The target was a nuclear transport factor 2 family protein from Eubacteriales, possibly a single domain of it.

Target sequence: MEKKIEEIIREFFQAYERGDLVGMYACLTTDFQRRVPLNYFRINDRYKQEIGLLKSVGTISISSDYKTACADVEVTVNNKDTIMGLALEKDFGEWRILPESVFN

Starting binder, a 118-residue nanobody: QVQLVESGGGLVRPGGSLRLSCAASGSTSSIFIMGWYRQAPGKQRELVARIFIGGVTQYADSVKGRFTISRDNAKNAVYLQMNSLKPEDTAVYYCNAQKSRYRAGSYWGQGTQVTVSS

Co-folded model of the target and the binder:
Amino acid sequence: MEKKIEEIIREFFQAYERGDLVGMYACLTTDFQRRVPLNYFRINDRYKQEIGLLKSVGTISISSDYKTACADVEVTVNNKDTIMGLALEKDFGEWRILPESVFN
Amino acid sequence: QVQLVESGGGLVRPGGSLRLSCAASGSTSSIFIMGWYRQAPGKQRELVARIFIGGVTQYADSVKGRFTISRDNAKNAVYLQMNSLKPEDTAVYYCNAQKSRYRAGSYWGQGTQVTVSS
Repeated sequence: MEKKIEEIIREFFQAYERGDLVGMYACLTTDFQRRVPLNYFRINDRYKQEIGLLKSVGTISISSDYKTACADVEVTVNNKDTIMGLALEKDFGEWRILPESVFN
Repeated sequence: QVQLVESGGGLVRPGGSLRLSCAASGSTSSIFIMGWYRQAPGKQRELVARIFIGGVTQYADSVKGRFTISRDNAKNAVYLQMNSLKPEDTAVYYCNAQKSRYRAGSYWGQGTQVTVSS
């Protein structure tokens, strides 16, 4: 279960690092994808903000009902290492990142 | 920028309950994470519980099933309901509010003492 959470986090940041907005969008919650169409996501400056380059995936914590999770990740931003907290939920059997934990 | 005011600490017997409250004031838009940390004498400060803006929660293993964190976004307040208290829960409890998506952008309250003793 933690392995699947680590995998979706790494997929998100790998897409981010290569500029793949479609790949990033696919890692976000299905509720977000229903509310925010892909074309809007690709052009809105809010989703183009700098996030950081993933350095490591740290502690993963899964809720007792196995429907939500959070993770601490180390990212490099402007050549400085810092910690980011990510929130995730399980959508239709797959883990997805809550966009409000990533974007201002 | 952000001021945090804690309340609800005190002295209780083992098995008792307390409810901690923390209200944020000042520049309180976009608080990503609110939470409670605790520090017992001679120990490092540890996470007790935190709650993300989207409602996702995390608890320390030692408090799961006994403590419940909740958040009132309209009041910029966070609460910790502590049930089935044990002497091991004795500590100063600190409110934390993280206004940045990065941990470095967080604020701390002054702390409230919780003492669980016969």

The site lay mainly on target strands, including Thr68, Cys70, Asp72 and the run from Thr82 to Leu88. It was bordered by a loop at Gln49 to Ile51 and a helical stretch at Glu100 to Val102. The nanobody met it with Phe32 in CDR1, Arg50, Phe52, Ile53, Val56 and Gln58 in CDR2, and Arg101, Tyr102 and Arg103 in CDR3. Numbering ran sequentially along each chain and followed no antibody scheme.

All structures and binding outcomes here were computed, and none was measured. Each trial mutated the best design so far, the baseline, and was compared with it.

Trial 1 made F32L + R101G + Y102E, and the predicted strength of binding shrank sharply. No reliable pose emerged. In the starting binder, Arg101 had hydrogen-bonded to target Gln49, while Tyr102 lay against target Val75, Val77, Thr82 and Met84. Glycine removed the first side chain and glutamate brought charge to a largely nonpolar patch, either of which could have been costly.

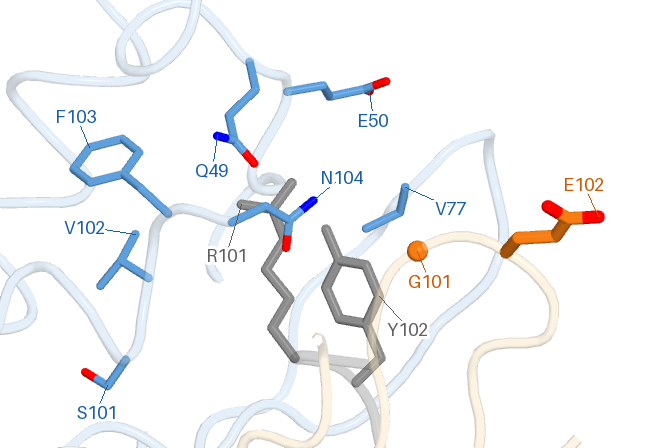
R101G and Y102E near target Gln49, Glu50 and Val77, with the variant laid onto the baseline pose, old side chains gray, new ones orange and target residues blue. The close-ups each come from a single predicted structure, whose polar contacts are dashed; a bond that most other predictions lack is treated as absent in the text.

In trial 2, with R101K + A104E, the complex was predicted to form more readily. Lys101 kept the hydrogen bonds to target Gln49 and the Glu50 backbone, though not the one to the target Val102 backbone. Glu104 hydrogen-bonded to target Thr82, where alanine had made no steady contact. Binder Tyr102 also gained a bond to the target Glu50 backbone and packing against Ile51. Neither mutation could be credited alone, and both entered the baseline.

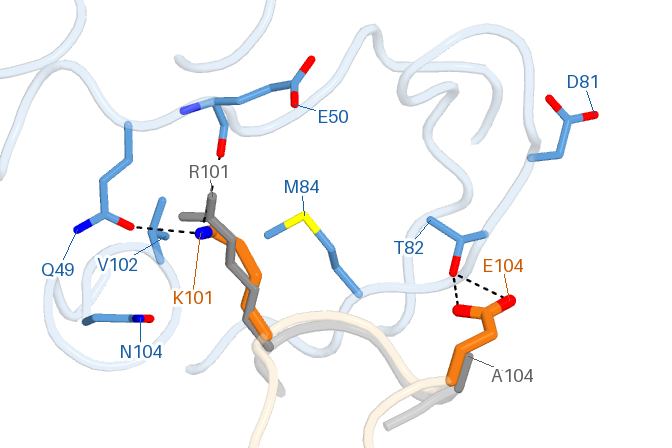
R101K and A104E beside target Gln49, Glu50, Thr82 and Met84.

With R50A + I53V in trial 3, predicted recognition of the target deteriorated badly. Binder Arg50 had formed a salt bridge with target Asp72, and Ile53 had rested on target Glu100. The variant could not be placed with confidence, but losing the charge pair seemed a larger change than trimming isoleucine by one carbon.

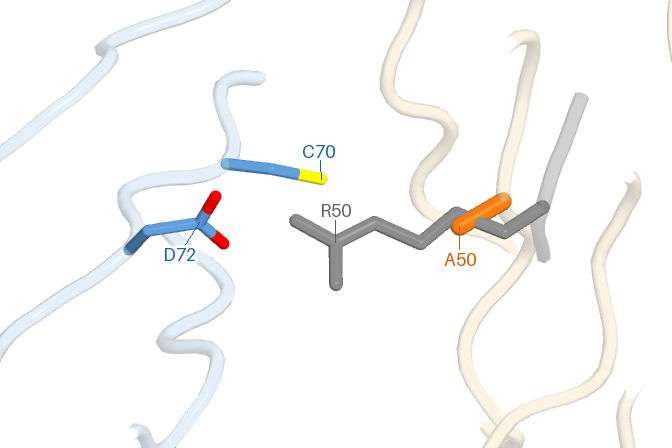
R50A next to target Cys70 and Asp72.

Following F32W + Q58R + Y102L in trial 4, the binder was expected to bind far less tightly, and its position became uncertain. Leucine lacked the ring and hydroxyl with which Tyr102 could span the nonpolar patch and reach the target loop. The bulkier tryptophan, or a charged arginine where Gln58 had met target Ser61 and Cys70, may also have interfered.

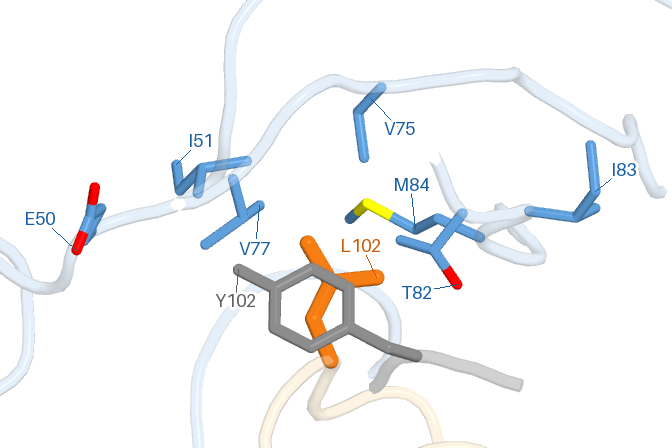
Y102L among target Ile51, Val75, Val77 and Met84.

The modelled interface after F52V + V56F + E104H, trial 5, was much less stable, with no dependable pose. Binder Phe52 had covered target Cys70, Gly85, Leu86 and Ala87, with Val56 alongside on Thr68 and Ala87. Exchanging the large and small side chains perhaps left a gap at one spot and crowding at the other. The glutamate that bonded to target Thr82 was also gone.

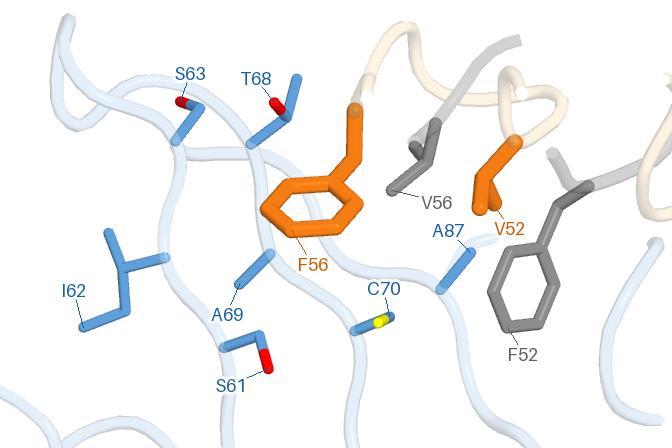
V56F and F52V over target Thr68, Cys70 and Ala87.

For the F52Q + R103W variant of trial 6, computed binding strength fell steeply, and no convincing complex was found. Glutamine was probably a poor substitute for a flat ring lying on small target residues. Binder Arg103 had paired backbone to backbone with target Ile83 and formed a salt bridge with Asp72, which tryptophan could not reproduce.

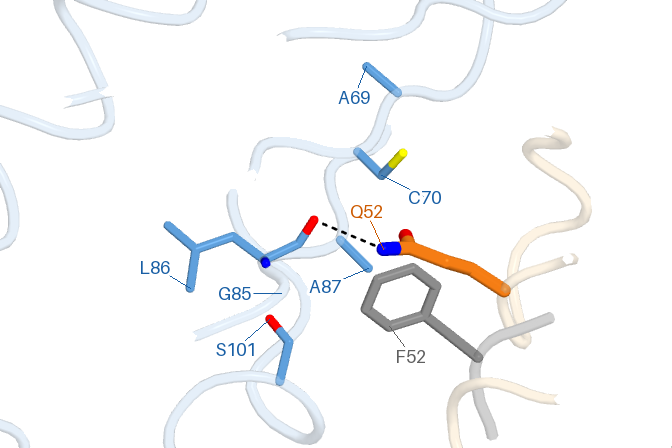
F52Q facing target Cys70, Gly85, Leu86 and Ala87.

Trial 7 introduced R50Y + V56M + Y102V, and the complex was predicted to form far less readily. With no trustworthy pose, the cause could only be inferred. Tyrosine at binder position 50 offered target Asp72 no positive charge, and valine at 102 was probably too short to reach the backbone of target Glu50 and Ile51.

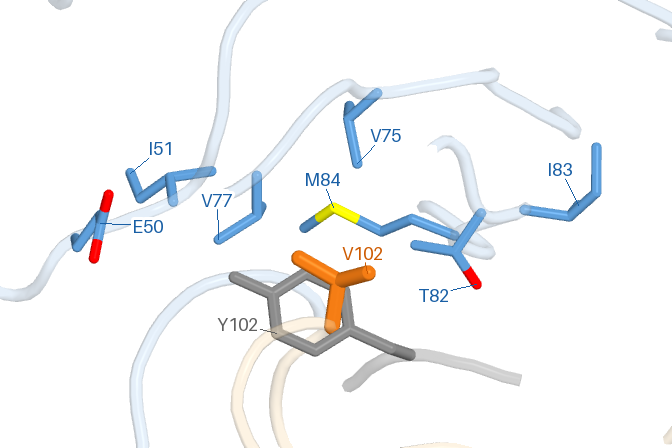
Y102V near target Glu50, Ile51, Val77 and Met84.

Under G54P + K101R + E104G in trial 8, modelled recognition deteriorated greatly and the binder found no settled position. Arg101 had been compatible with the starting pose, so suspicion fell on the other mutations. Binder Gly54 had only grazed target Leu98 and Glu100, but proline could have distorted CDR2. Glycine at 104 removed the bond to target Thr82 and may have loosened CDR3.

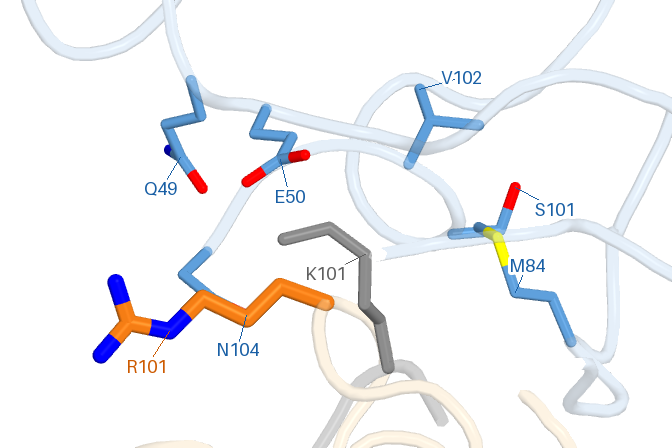
K101R beside target Gln49, Glu50 and Met84.

Following I53N + K101V + E104Q in trial 9, predicted binding was much less tight. The pose shifted. Asn53 lost isoleucine's contact with target Glu100, and Gln104 merely brushed target Asp81 and Thr82. Val101 rested on target Met84, Ser101, Val102 and Asn104 but lacked lysine's hydrogen bonds to the Gln49 loop. Binder Arg50 left target Asp72 for the Gly85 backbone, and Phe52 lost target Cys70 while gaining Glu100 and Ser101. The new contacts apparently did not make up for the old ones.

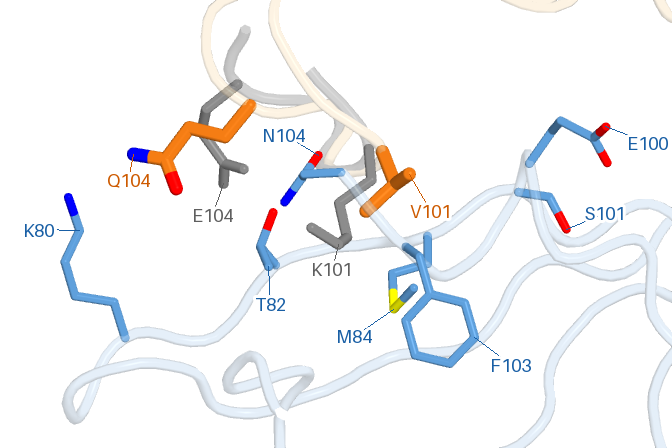
K101V and E104Q near target Thr82, Met84, Ser101 and Asn104.

In trial 10, the interface after F32R + V56I + Y102N was computed to be far less stable, and no clear pose remained. Asparagine could hydrogen-bond but had little of tyrosine's reach or surface. The variant also added bulk beside target Thr68 and Ala87, and put a charge where binder Phe32 had leaned on target Ser101, Phe103 and Asn104.

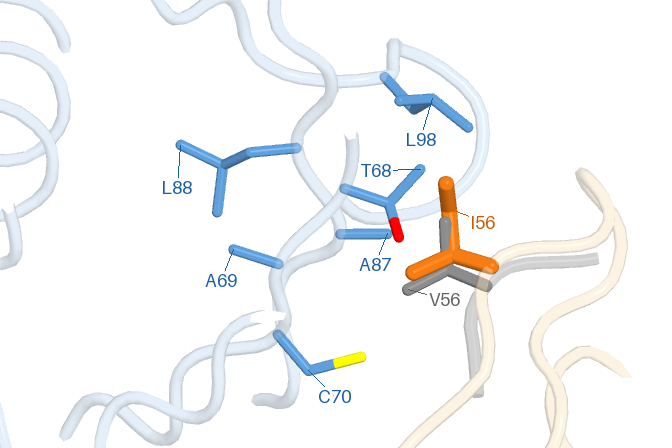
V56I beside target Thr68, Cys70 and Ala87.

For Y102W + E104L in trial 11, the predicted strength of binding shrank. Trp102 still covered target Val77, Thr82 and Met84 and bonded to the Ile51 backbone, but lost the Glu50 backbone bond and the Val75 contact. Leu104 lay against target Thr82 without glutamate's hydrogen bond. A large aromatic thus seemed able to hold the pose, while the lost polar contacts may have accounted for the decline.

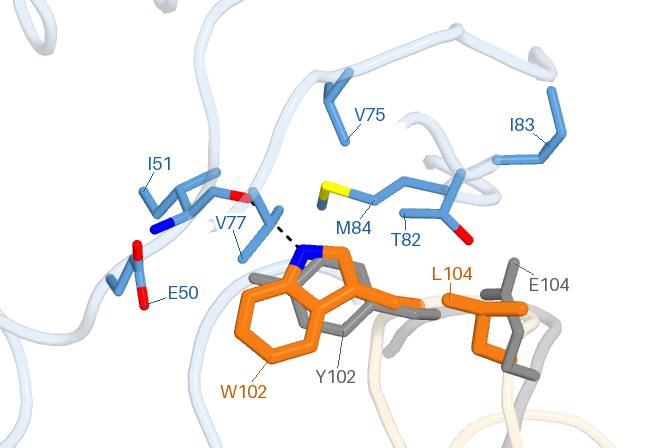
Y102W and E104L against target Glu50, Ile51, Val77 and Thr82.

With R50N + V56L + K101I in trial 12, the complex was expected to form much less readily. No credible pose was obtained. The binder had given up both the charge facing target Asp72 and the long hydrogen-bond donor reaching target Gln49 and Glu50, and the larger leucine may have fitted poorly at 56.

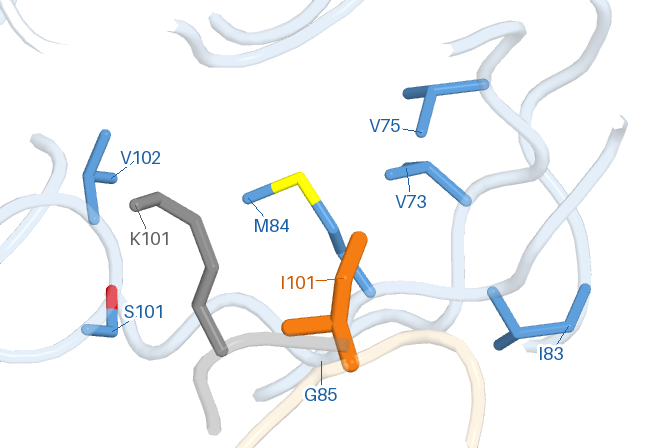
K101I near target Met84, Ser101 and Val102, with the variant laid onto the baseline pose.

Trial 13 made F32G + R50Y + Y102D, and predicted recognition deteriorated severely, leaving the binder's placement unresolved. The salt bridge from binder position 50 was again impossible. Aspartate at 102 would have put a short, charged side chain against target Val75, Val77 and Met84, and glycine at 32 had no side chain to offer.

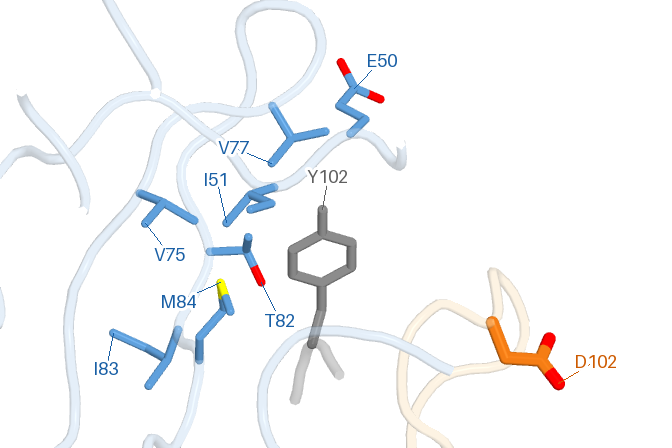
Y102D among target Ile51, Val75, Val77 and Met84, with the variant laid onto the baseline pose.

Following F32M + V56A + E104I in trial 14, the binder was predicted to bind far less tightly and had no well-defined pose. The mutations removed the ring beside target Phe103, shortened the side chain on target Thr68 and Ala87, and gave up the bond to target Thr82. The baseline contacts did not show which loss mattered most.

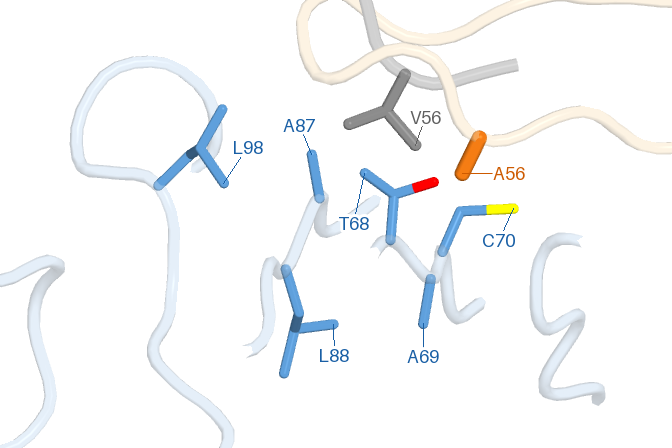
V56A over target Thr68, Ala69, Cys70 and Ala87.

The modelled interface after F32N + S100G + G105N, trial 15, was more stable. Asn32 only skimmed target Glu100 and Ser101, giving up phenylalanine's packing. Gly100 lightly met target Asn104, and binder position 105 stayed without a steady contact. Lys101 gained packing on target Ile51, while Glu104 lost its bond to target Thr82. These contacts did not explain the gain, though a change in loop shape might have. All three mutations joined the baseline, showing that neither the Phe32 ring nor the Thr82 bond was indispensable.

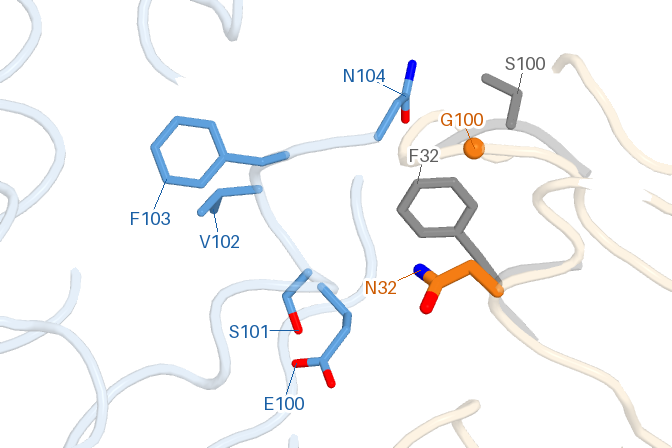
F32N and S100G near target Glu100, Ser101, Phe103 and Asn104.

For I33T + G54R in trial 16, the predicted strength of binding persisted at about the same level. Thr33 lost a faint contact with target Gly85. Arg54, where glycine had hardly reached the target, lay on Leu98 and formed salt bridges with target Asp31 and Glu100. It also came close to target Arg35, whose like charge may have offset the benefit. The baseline was kept.

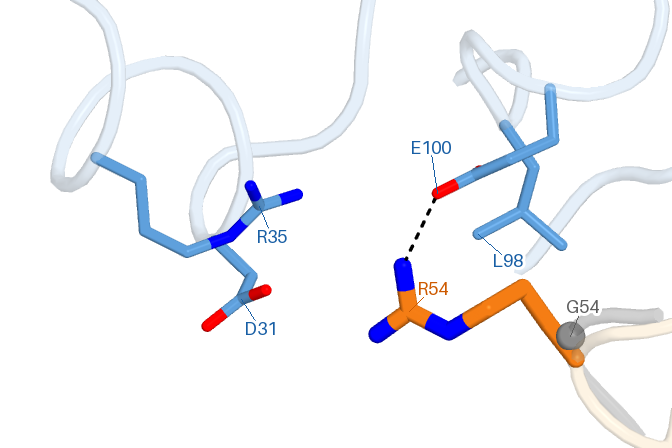
G54R among target Asp31, Arg35, Leu98 and Glu100.

With V56A + Y102L in trial 17, the complex was computed to form far less readily. Ala56 still met the target at Thr68, Ala69 and Cys70, though no longer at Ala87. Leu102 retained only target Met84, losing Val77, Thr82 and the backbone bonds to Glu50 and Ile51. Binder Lys101 also lost target Ile51, while Glu104 regained its bond to target Thr82. The missing tyrosine looked the likelier cause, although it was not isolated.

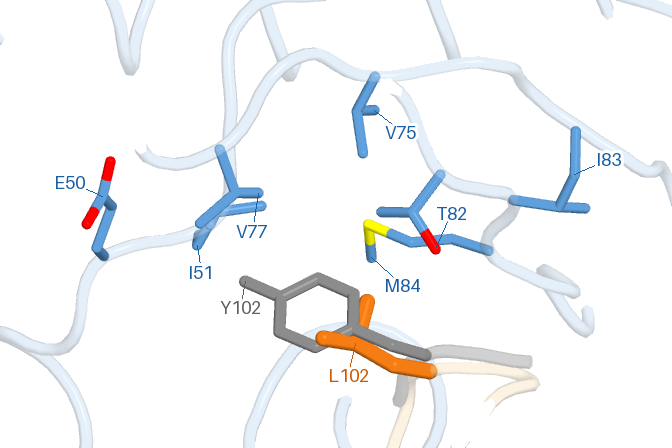
Y102L beside target Glu50, Ile51, Val77 and Met84.

Under G54A + K101R + E104A in trial 18, predicted recognition continued essentially unaltered. Ala54 settled against target Leu98, and Arg101 made lysine's hydrogen bonds to target Gln49 and Glu50. Ala104, like the glutamate, scarcely reached target Thr82. Lysine and arginine therefore looked interchangeable in this setting, which added to the suspicion of the proline in trial 8. The baseline stayed as it was.

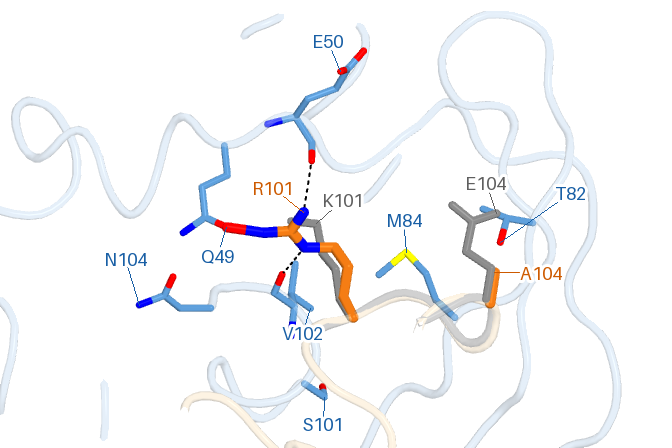
K101R and E104A near target Gln49, Glu50, Thr82 and Met84.

Following R50F + F52S + V56H in trial 19, the binder was expected to bind much less tightly, and no reliable pose was found. CDR2 had at once lost its charge partner for target Asp72, its ring over target Gly85 to Ala87 and its compact nonpolar contact with target Thr68. Any of these could have contributed.

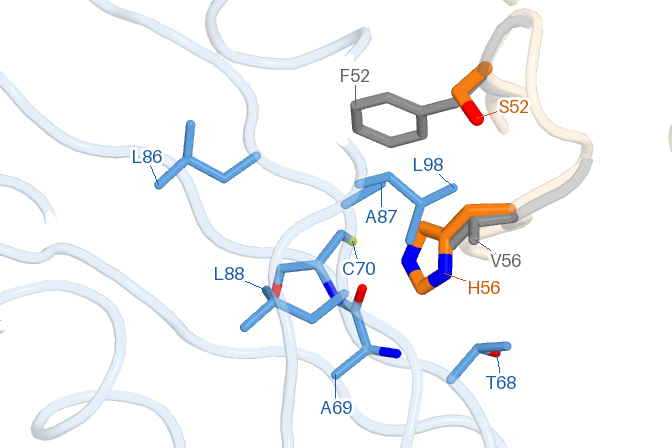
V56H and F52S over target Thr68, Cys70, Leu86 and Ala87, with the variant laid onto the baseline pose.

The best design overall came from trial 15 and carried F32N + S100G + R101K + A104E + G105N. Its predicted binding was far better than that of the starting nanobody, and its interface was modelled with confidence.

Final sequence: QVQLVESGGGLVRPGGSLRLSCAASGSTSSINIMGWYRQAPGKQRELVARIFIGGVTQYADSVKGRFTISRDNAKNAVYLQMNSLKPEDTAVYYCNAQKGKYRENSYWGQGTQVTVSS

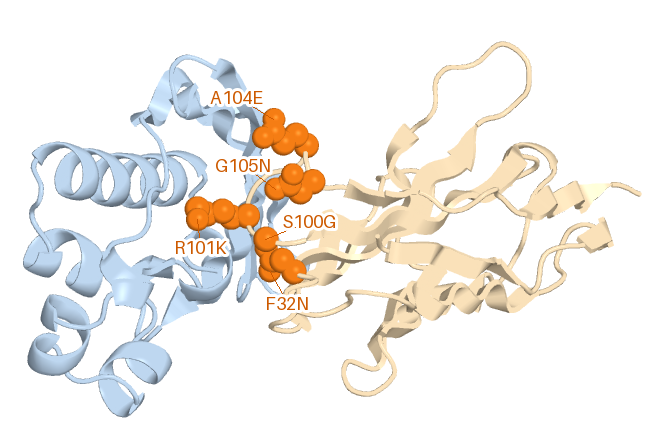
The whole final complex, with the target pale blue, the binder pale orange and side chains that differ from the start as orange spheres.

For this target, the predictions favored an interface carried by CDR2 and CDR3, although every trial combined mutations and single-position preferences remained inferences. In CDR2 they favored positively charged Arg50 opposite target Asp72, the flat ring of Phe52 over target Cys70 and Gly85 to Ala87, and compact Val56 on target Thr68 and Ala87. Binder Ile53 and Gln58 supplied flanking contacts.

In CDR3 they favored lysine or arginine at 101, long enough to hydrogen-bond to the target's Gln49 loop. Tyrosine suited 102, where it combined packing on target Val77, Thr82 and Met84 with bonds to the Glu50 and Ile51 backbone. Binder Arg103 held a backbone pairing with target Ile83.

Binder positions 32 and 104 allowed some change, and 54 accepted alanine or arginine without a net predicted gain. The changes to avoid were loss of the charge at 50 or the ring at 52, resizing Val56, proline at 54, nonpolar residues or glycine at 101, and small, aliphatic or acidic replacements for Tyr102.